# Interface substitutions in a minibinder against the toxin RelG

The target was RelG, a bacterial toxin. Its binding site consisted mostly of loops, with contributions from helices and strands, and was rich in basic side chains interspersed with aromatic and aliphatic ones.

Target sequence: MSYTLIYSEQSLRQLKKLDKAVSTRIRKYLRKIESLEEPRYRGKALSQNLRGFWRYRVGDYRILCEIDDNKLIIVAIDIEHRKKIYKK

Starting minibinder, 90 residues: NNYGDEPISKEQAEIILGLVEEAMRENPGVRSQLEMILFIMERGGSLREVVRFLEEVVEHKEEDDEDPSNAAEAWALKNLIREIKRRLLQ

Folding the sequences together gives this model.
């Protein structure tokens, strides 16, 4: 069973502002998540509701995603730079 | 019936919950994946499904070099898998 990755308008704008190497790295990682039989094999849930929002780490960035099991989609919503103080 | 294909019994679930609690204390970073085990059990899942899920998580954490916490998390999950198999699957 396969999910389809969708980028929100916001996440697309964020990717365009990033250095090309970083943007490519994030896109490749999310395509790996898209290829998983279960995207929750990686990442962390943001709430006790496991069906809701998940967050993935790519280098110094955190990517907020919403996973919809009914539509079989993963929506990349927001891309945030982790500050030096954040732990990996 | 100890092939692990039957729905998890109440007695087995209590053992798994205890093991899950220990694993979360050892490494809180695996909480998200451990809660997926609870979801599997609530939906009538089997021991084989729980073990398969955990084994896939370990494999993907070991392959994912983007998160340095993955190594310690994988180790904690390997310990959990070993204890589940030892106590419930032979």
């Amino acid at each position: 069973m396969s999910y389809t990755l969708i980028y929100s308008e916001q996440s697309l704008r964020q990717l365009k502002k990033l250095d090309k190497a970083v943007s490519t790295r994030i896109r490749k990682y999310l395509r790996k998540i898209e290829s998983l039989e279960e995207p929750r094999y990686r990442g962390k849930a943001l709430s006790q509701n496991l069906r809701g929002f998940w967050r993935y780490r790519v280098g110094d960035y955190r990517i907020l995603c919403e996973i919809d099991d009914n539509k079989l989609i993963i929506v990349a919503i927001d891309i945030e730079h982790r500050k030096k103080i954040y732990k990996k | 019936n100890n092939y692990g294909d039957e729905p998890i019994s109440k007695e087995q679930a209590e053992i798994i919950l205890g093991l899950v609690e220990e694993a979360m204390r050892e490494n809180p970073g695996v909480r998200s994946q451990l809660e997926m085990i609870l979801f599997i059990m609530e939906r009538g899942g089997s021991l084989r499904e729980v073990v398969r899920f955990l084994e896939e998580v370990v494999e993907h954490k070991e392959e994912d070099d983007e998160d340095p916490s993955n190594a310690a998390e994988a180790w904690a999950l390997k310990n959990l898998i070993r204890e589940i198999k030892r106590r419930l699957l032979q």

Structures and outcomes alike were computed rather than measured, with each substitution judged by how a predictive model scored the interface. Each round altered the best design so far, called the parent, and was compared with it.

## Helix 2 and the region from helix 3 to helix 4

In round 1, Glu35Pro gave a large predicted loss. Binder Glu35, in helix 2, had rested against target Leu50, and the variant could not be placed reliably. Proline lacks a backbone amide hydrogen and may have distorted the helix.

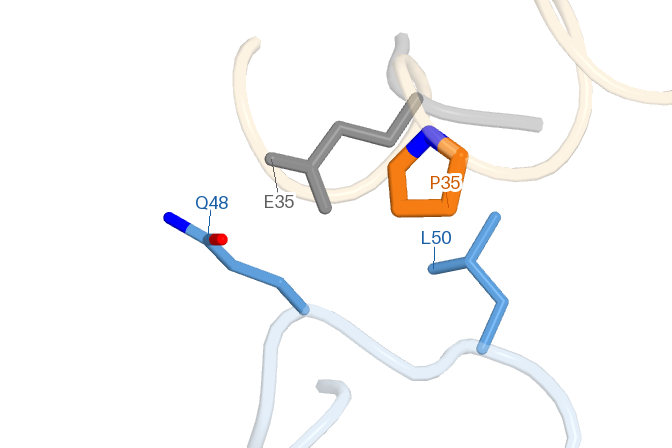
Glu35Pro overlaid on the parent's pose near target Gln48 and Leu50, with the old side chain gray, the new one orange and target residues blue. Each close-up shows one of several predicted models, with close polar atoms joined by dashes; the description keeps to bonds found in a majority of the models.

His60Trp, in round 2, was strongly disfavored by the calculation. The histidine in helix 3 had fitted against target Leu36, Tyr41 and Arg42. No dependable complex emerged with tryptophan, whose larger ring may not have fitted there.

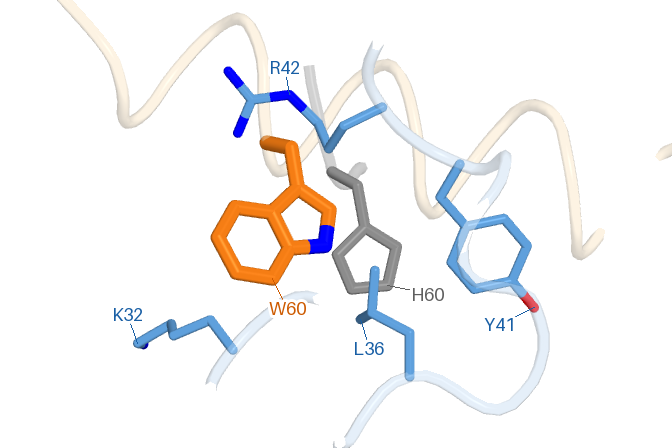
His60Trp with target Lys32, Leu36, Tyr41 and Arg42.

Round 3 introduced Glu73Asn, which made the design much less likely to bind, by the model. The glutamate in helix 4 had formed a salt bridge with target Lys44. The variant's placement was uncertain, plausibly because the shorter, neutral asparagine could not replace that charge pair.

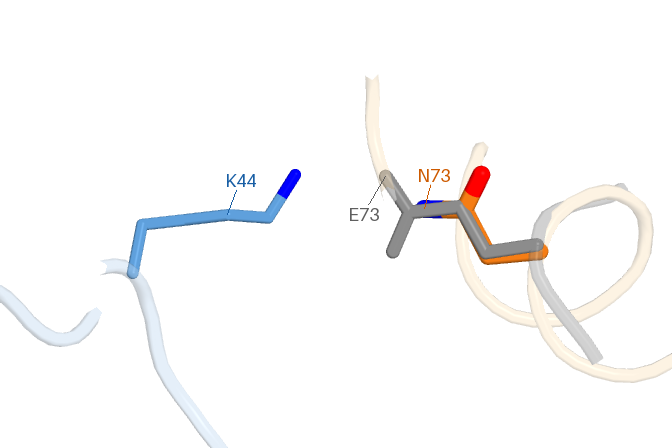
Glu73Asn overlaid on the parent's pose beside target Lys44.

Asp64Ser was far inferior by the score in round 4. This binder loop aspartate had lain against target Tyr29 and Arg42, hydrogen bonding to the first and pairing with the charge of the second. Serine probably lacked the reach and charge to do both, and no reliable arrangement was found.

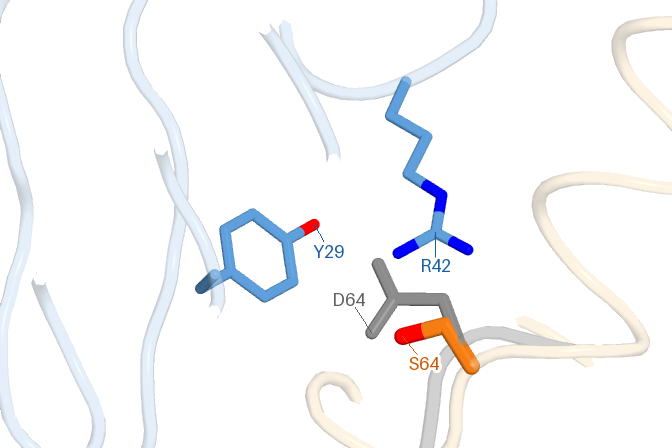
Asp64Ser overlaid on the parent's pose with target Tyr29 and Arg42.

## Around target Lys44, Tyr41 and Arg57

Round 5 tested Gly29Asp and produced a large predicted gain. The glycine in helix 2 had offered target Lys44 only a backbone hydrogen bond, whereas aspartate lay against the lysine and formed a salt bridge, the likely source of the gain. Binder Ser69 also acquired a hydrogen bond to that lysine, and binder Lys61 one to the backbone of target Gly43. Binder Gln33 lost its bonds to the target backbone at Arg40 and Gly43, and binder Met36 left target Arg40. This variant became the parent.

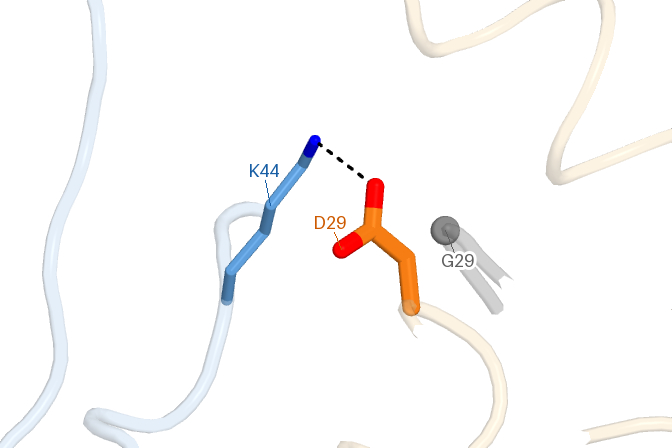
Gly29Asp beside target Lys44.

The calculation strongly disfavored Glu66Ser in round 6. The loop glutamate had paired with target Arg25, touched target Tyr29 and Val58, and hydrogen bonded to the backbone of target Gly59. Serine made only a hydrogen bond to the backbone of target Arg57. Contacts also shifted elsewhere, and binder Asp29 lost its salt bridge, suggesting that the glutamate helped position the whole binder.

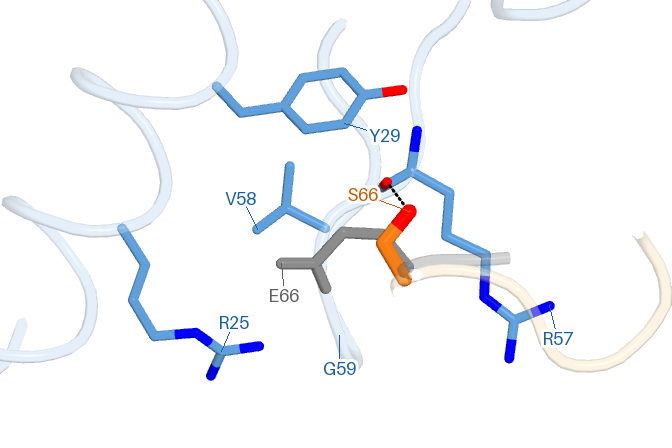
Glu66Ser with target Arg25, Tyr29, Arg57, Val58 and Gly59.

A large predicted loss followed His60Leu in round 7. In this parent the histidine leaned on target Tyr41, and leucine left the binder without a trustworthy placement. Together with the tryptophan result, this suggested a need for histidine's compact, polar ring.

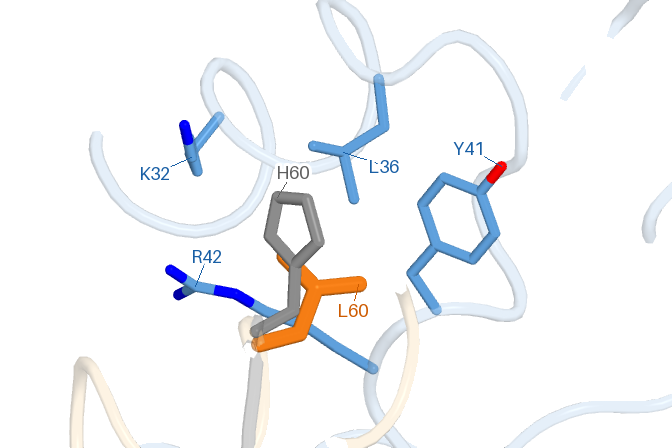
His60Leu overlaid on the parent's pose near target Lys32, Leu36, Tyr41 and Arg42.

In round 8, Pro68Tyr was inferior by the score. The proline in helix 4 had sat against target Arg57, which tyrosine only grazed despite its size. Among other shifts, binder Asp29 again parted from target Lys44. The rigid proline may have helped shape the neighboring binder loop.

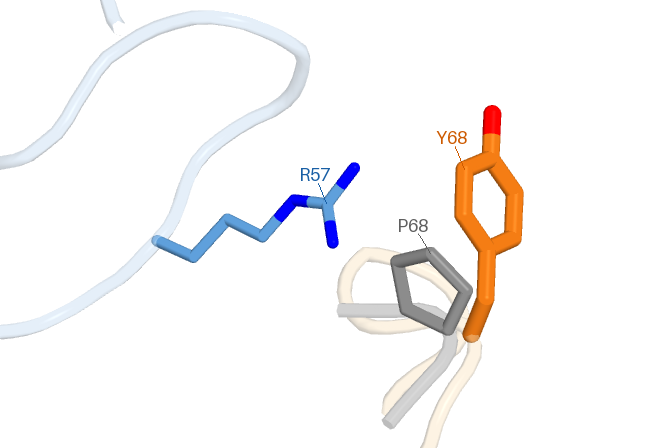
Pro68Tyr beside target Arg57.

With Asp29Lys in round 9, binding became much less likely, by the model. The substitution removed the salt bridge to target Lys44, and no credible complex was obtained. Repulsion between the two lysines may have contributed.

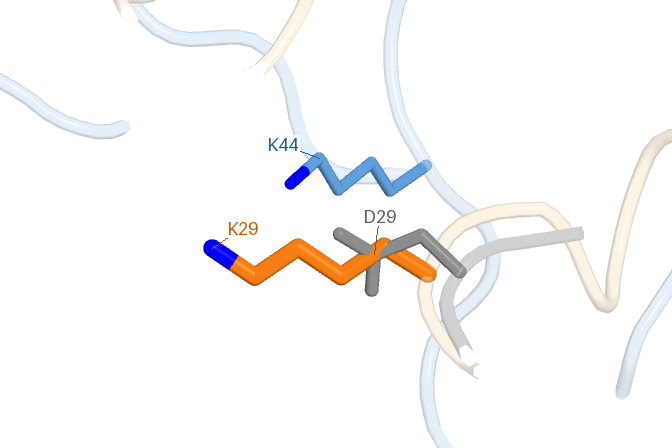
Asp29Lys overlaid on the parent's pose beside target Lys44.

Asp29Thr, in round 10, brought a large predicted loss. Neutral threonine could not form aspartate's salt bridge with target Lys44, and the binder's position was unresolved. Aspartate thus far outranked glycine, lysine and threonine, pointing to negative charge as the useful property.

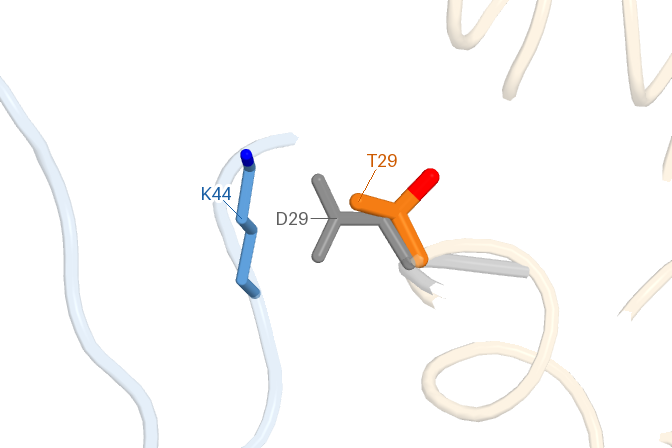
Asp29Thr overlaid on the parent's pose next to target Lys44.

Round 11 tested Val57Met, which was far inferior by the score. Both side chains contacted target Tyr41 from helix 3, although binder Ser32 no longer touched target Lys44. These small differences did not account for so large an effect.

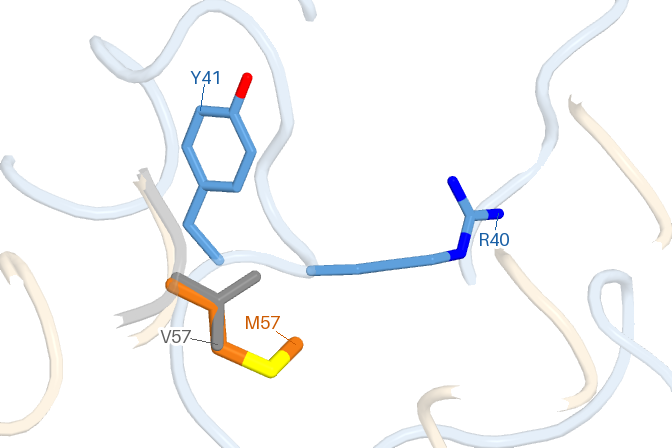
Val57Met with target Arg40 and Tyr41.

Ser32Leu was heavily disfavored by the calculation in round 12. The serine in helix 2 had nestled against target Lys44, Ala45 and Trp54 and hydrogen bonded to the alanine's backbone. The variant had no reliable placement, probably because leucine lacked the hydroxyl and crowded a tight space.

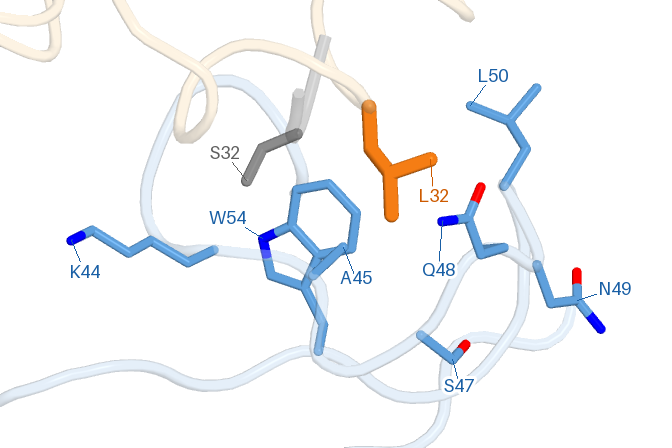
Ser32Leu overlaid on the parent's pose among target residues including Lys44, Ala45, Leu50 and Trp54.

In round 13, Glu66Phe caused a large predicted loss. Phenylalanine kept the contacts with target Tyr29 and Val58 but gave up the salt bridge to target Arg25 and the hydrogen bond to target Gly59. As with serine, contacts rearranged elsewhere and binder Asp29 lost its partner. Nonpolar packing alone appeared insufficient here.

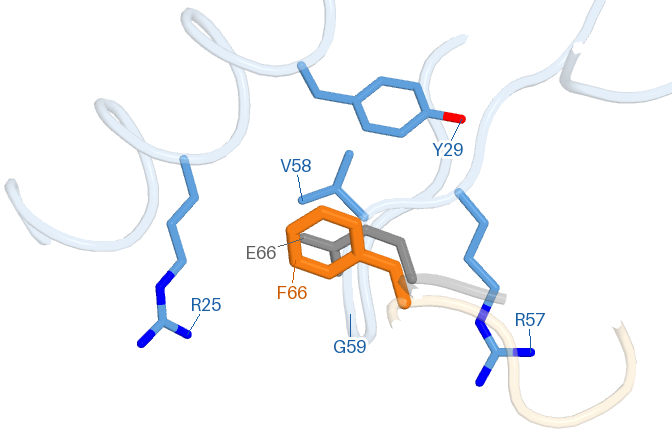
Glu66Phe with target Arg25, Tyr29, Arg57, Val58 and Gly59.

## The faces of helices 2 and 3

Glu35Gly, in round 14, was favored by the calculation and was carried forward. The glutamate's contact with target Leu50 disappeared and glycine only brushed target Arg51, but binder Phe39 now settled against that arginine. Removing the side chain may have allowed helix 2 to seat better. The earlier loss with proline therefore more likely reflected backbone strain than the missing glutamate.

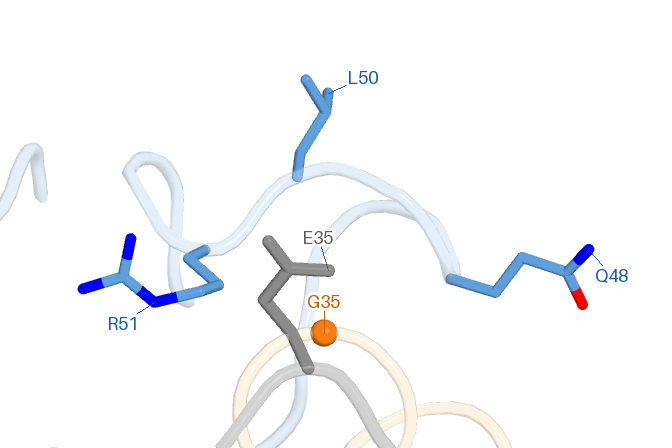
Glu35Gly with target Gln48, Leu50 and Arg51.

Round 15 introduced Glu56Lys, and the variant was superior by the score, becoming the new parent. Lysine lay against target Tyr41 as glutamate had, while binder Arg52 regained a salt bridge to target Glu37 seen in the starting design. Reversing the charge plausibly suited this acidic part of the target.

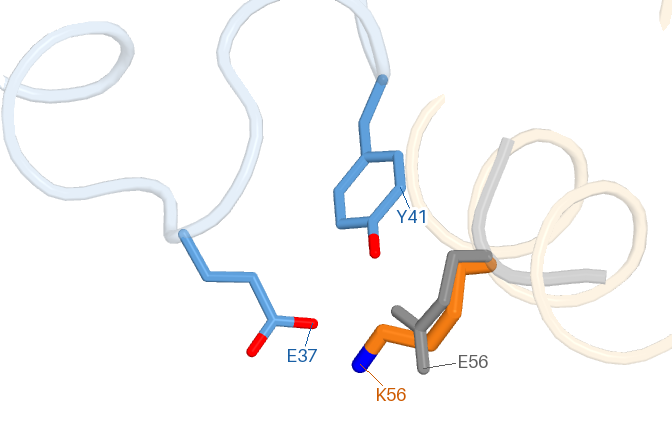
Glu56Lys with target Glu37 and Tyr41.

Phe53Tyr left the prediction essentially unchanged in round 16, and the parent was retained. Either ring rested on target Tyr41, so the added hydroxyl seemed to matter little.

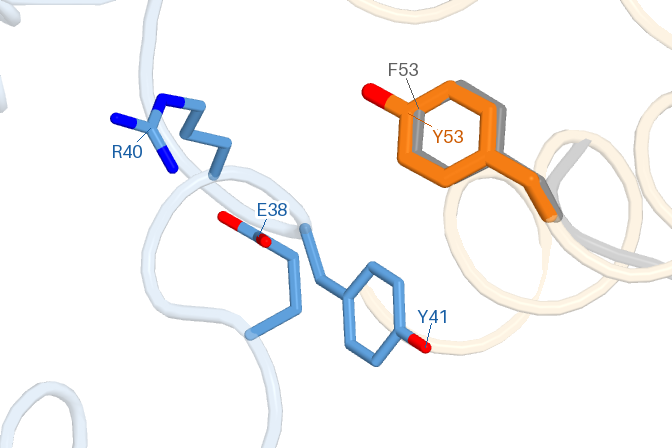
Phe53Tyr with target Glu38, Arg40 and Tyr41.

In round 17, Arg31Lys was about level with the parent by the score and was not kept. The arginine had touched target Ser47, whereas lysine approached the like charge of target Arg55. A new contact between binder Leu34 and target Gln48 may have offset any penalty.

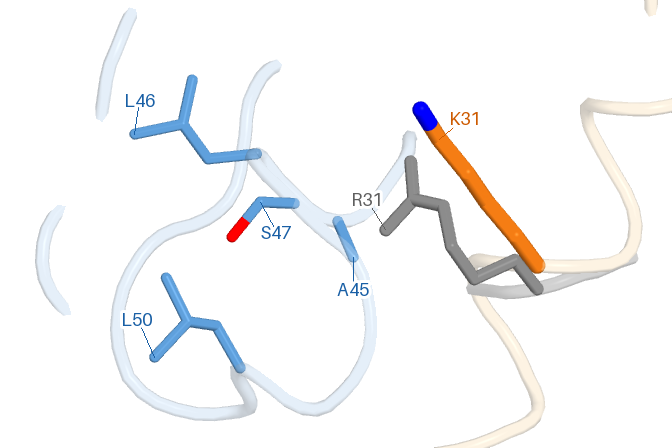
Arg31Lys with target Ala45, Leu46, Ser47 and Leu50.

## The interface as a whole

The best design was Gly29Asp/Glu35Gly/Glu56Lys, which by the model was much more likely to bind than the starting design.

Its sequence: NNYGDEPISKEQAEIILGLVEEAMRENPDVRSQLGMILFIMERGGSLREVVRFLEKVVEHKEEDDEDPSNAAEAWALKNLIREIKRRLLQ

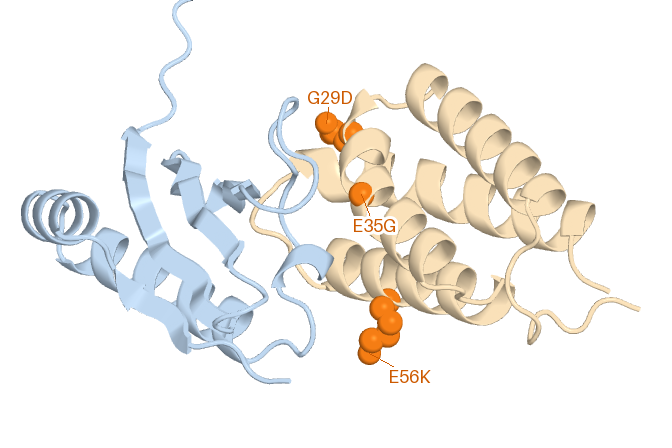
The final complex, with RelG pale blue, the binder pale orange and the side chains that differ from the start as orange spheres.

The predictions favored acidic binder side chains facing RelG's basic residues: Asp29 and Glu73 at target Lys44, Asp64 beside target Arg42 and Tyr29, and Glu66 at target Arg25. They also favored compact side chains at close contacts, namely binder Ser32 against the backbone of target Ala45, binder Val57 and His60 against target Tyr41, and binder Pro68 against target Arg57. Elsewhere on the binder, glycine was preferred at position 35 and lysine at position 56, near target Glu37. Position 53 accepted phenylalanine or tyrosine, and position 31 arginine or lysine.

By the same predictions, the binder changes to avoid were removing any of those four negative charges, enlarging residues 32, 57 or 68, exchanging His60 for leucine or tryptophan, and placing proline at position 35 in helix 2.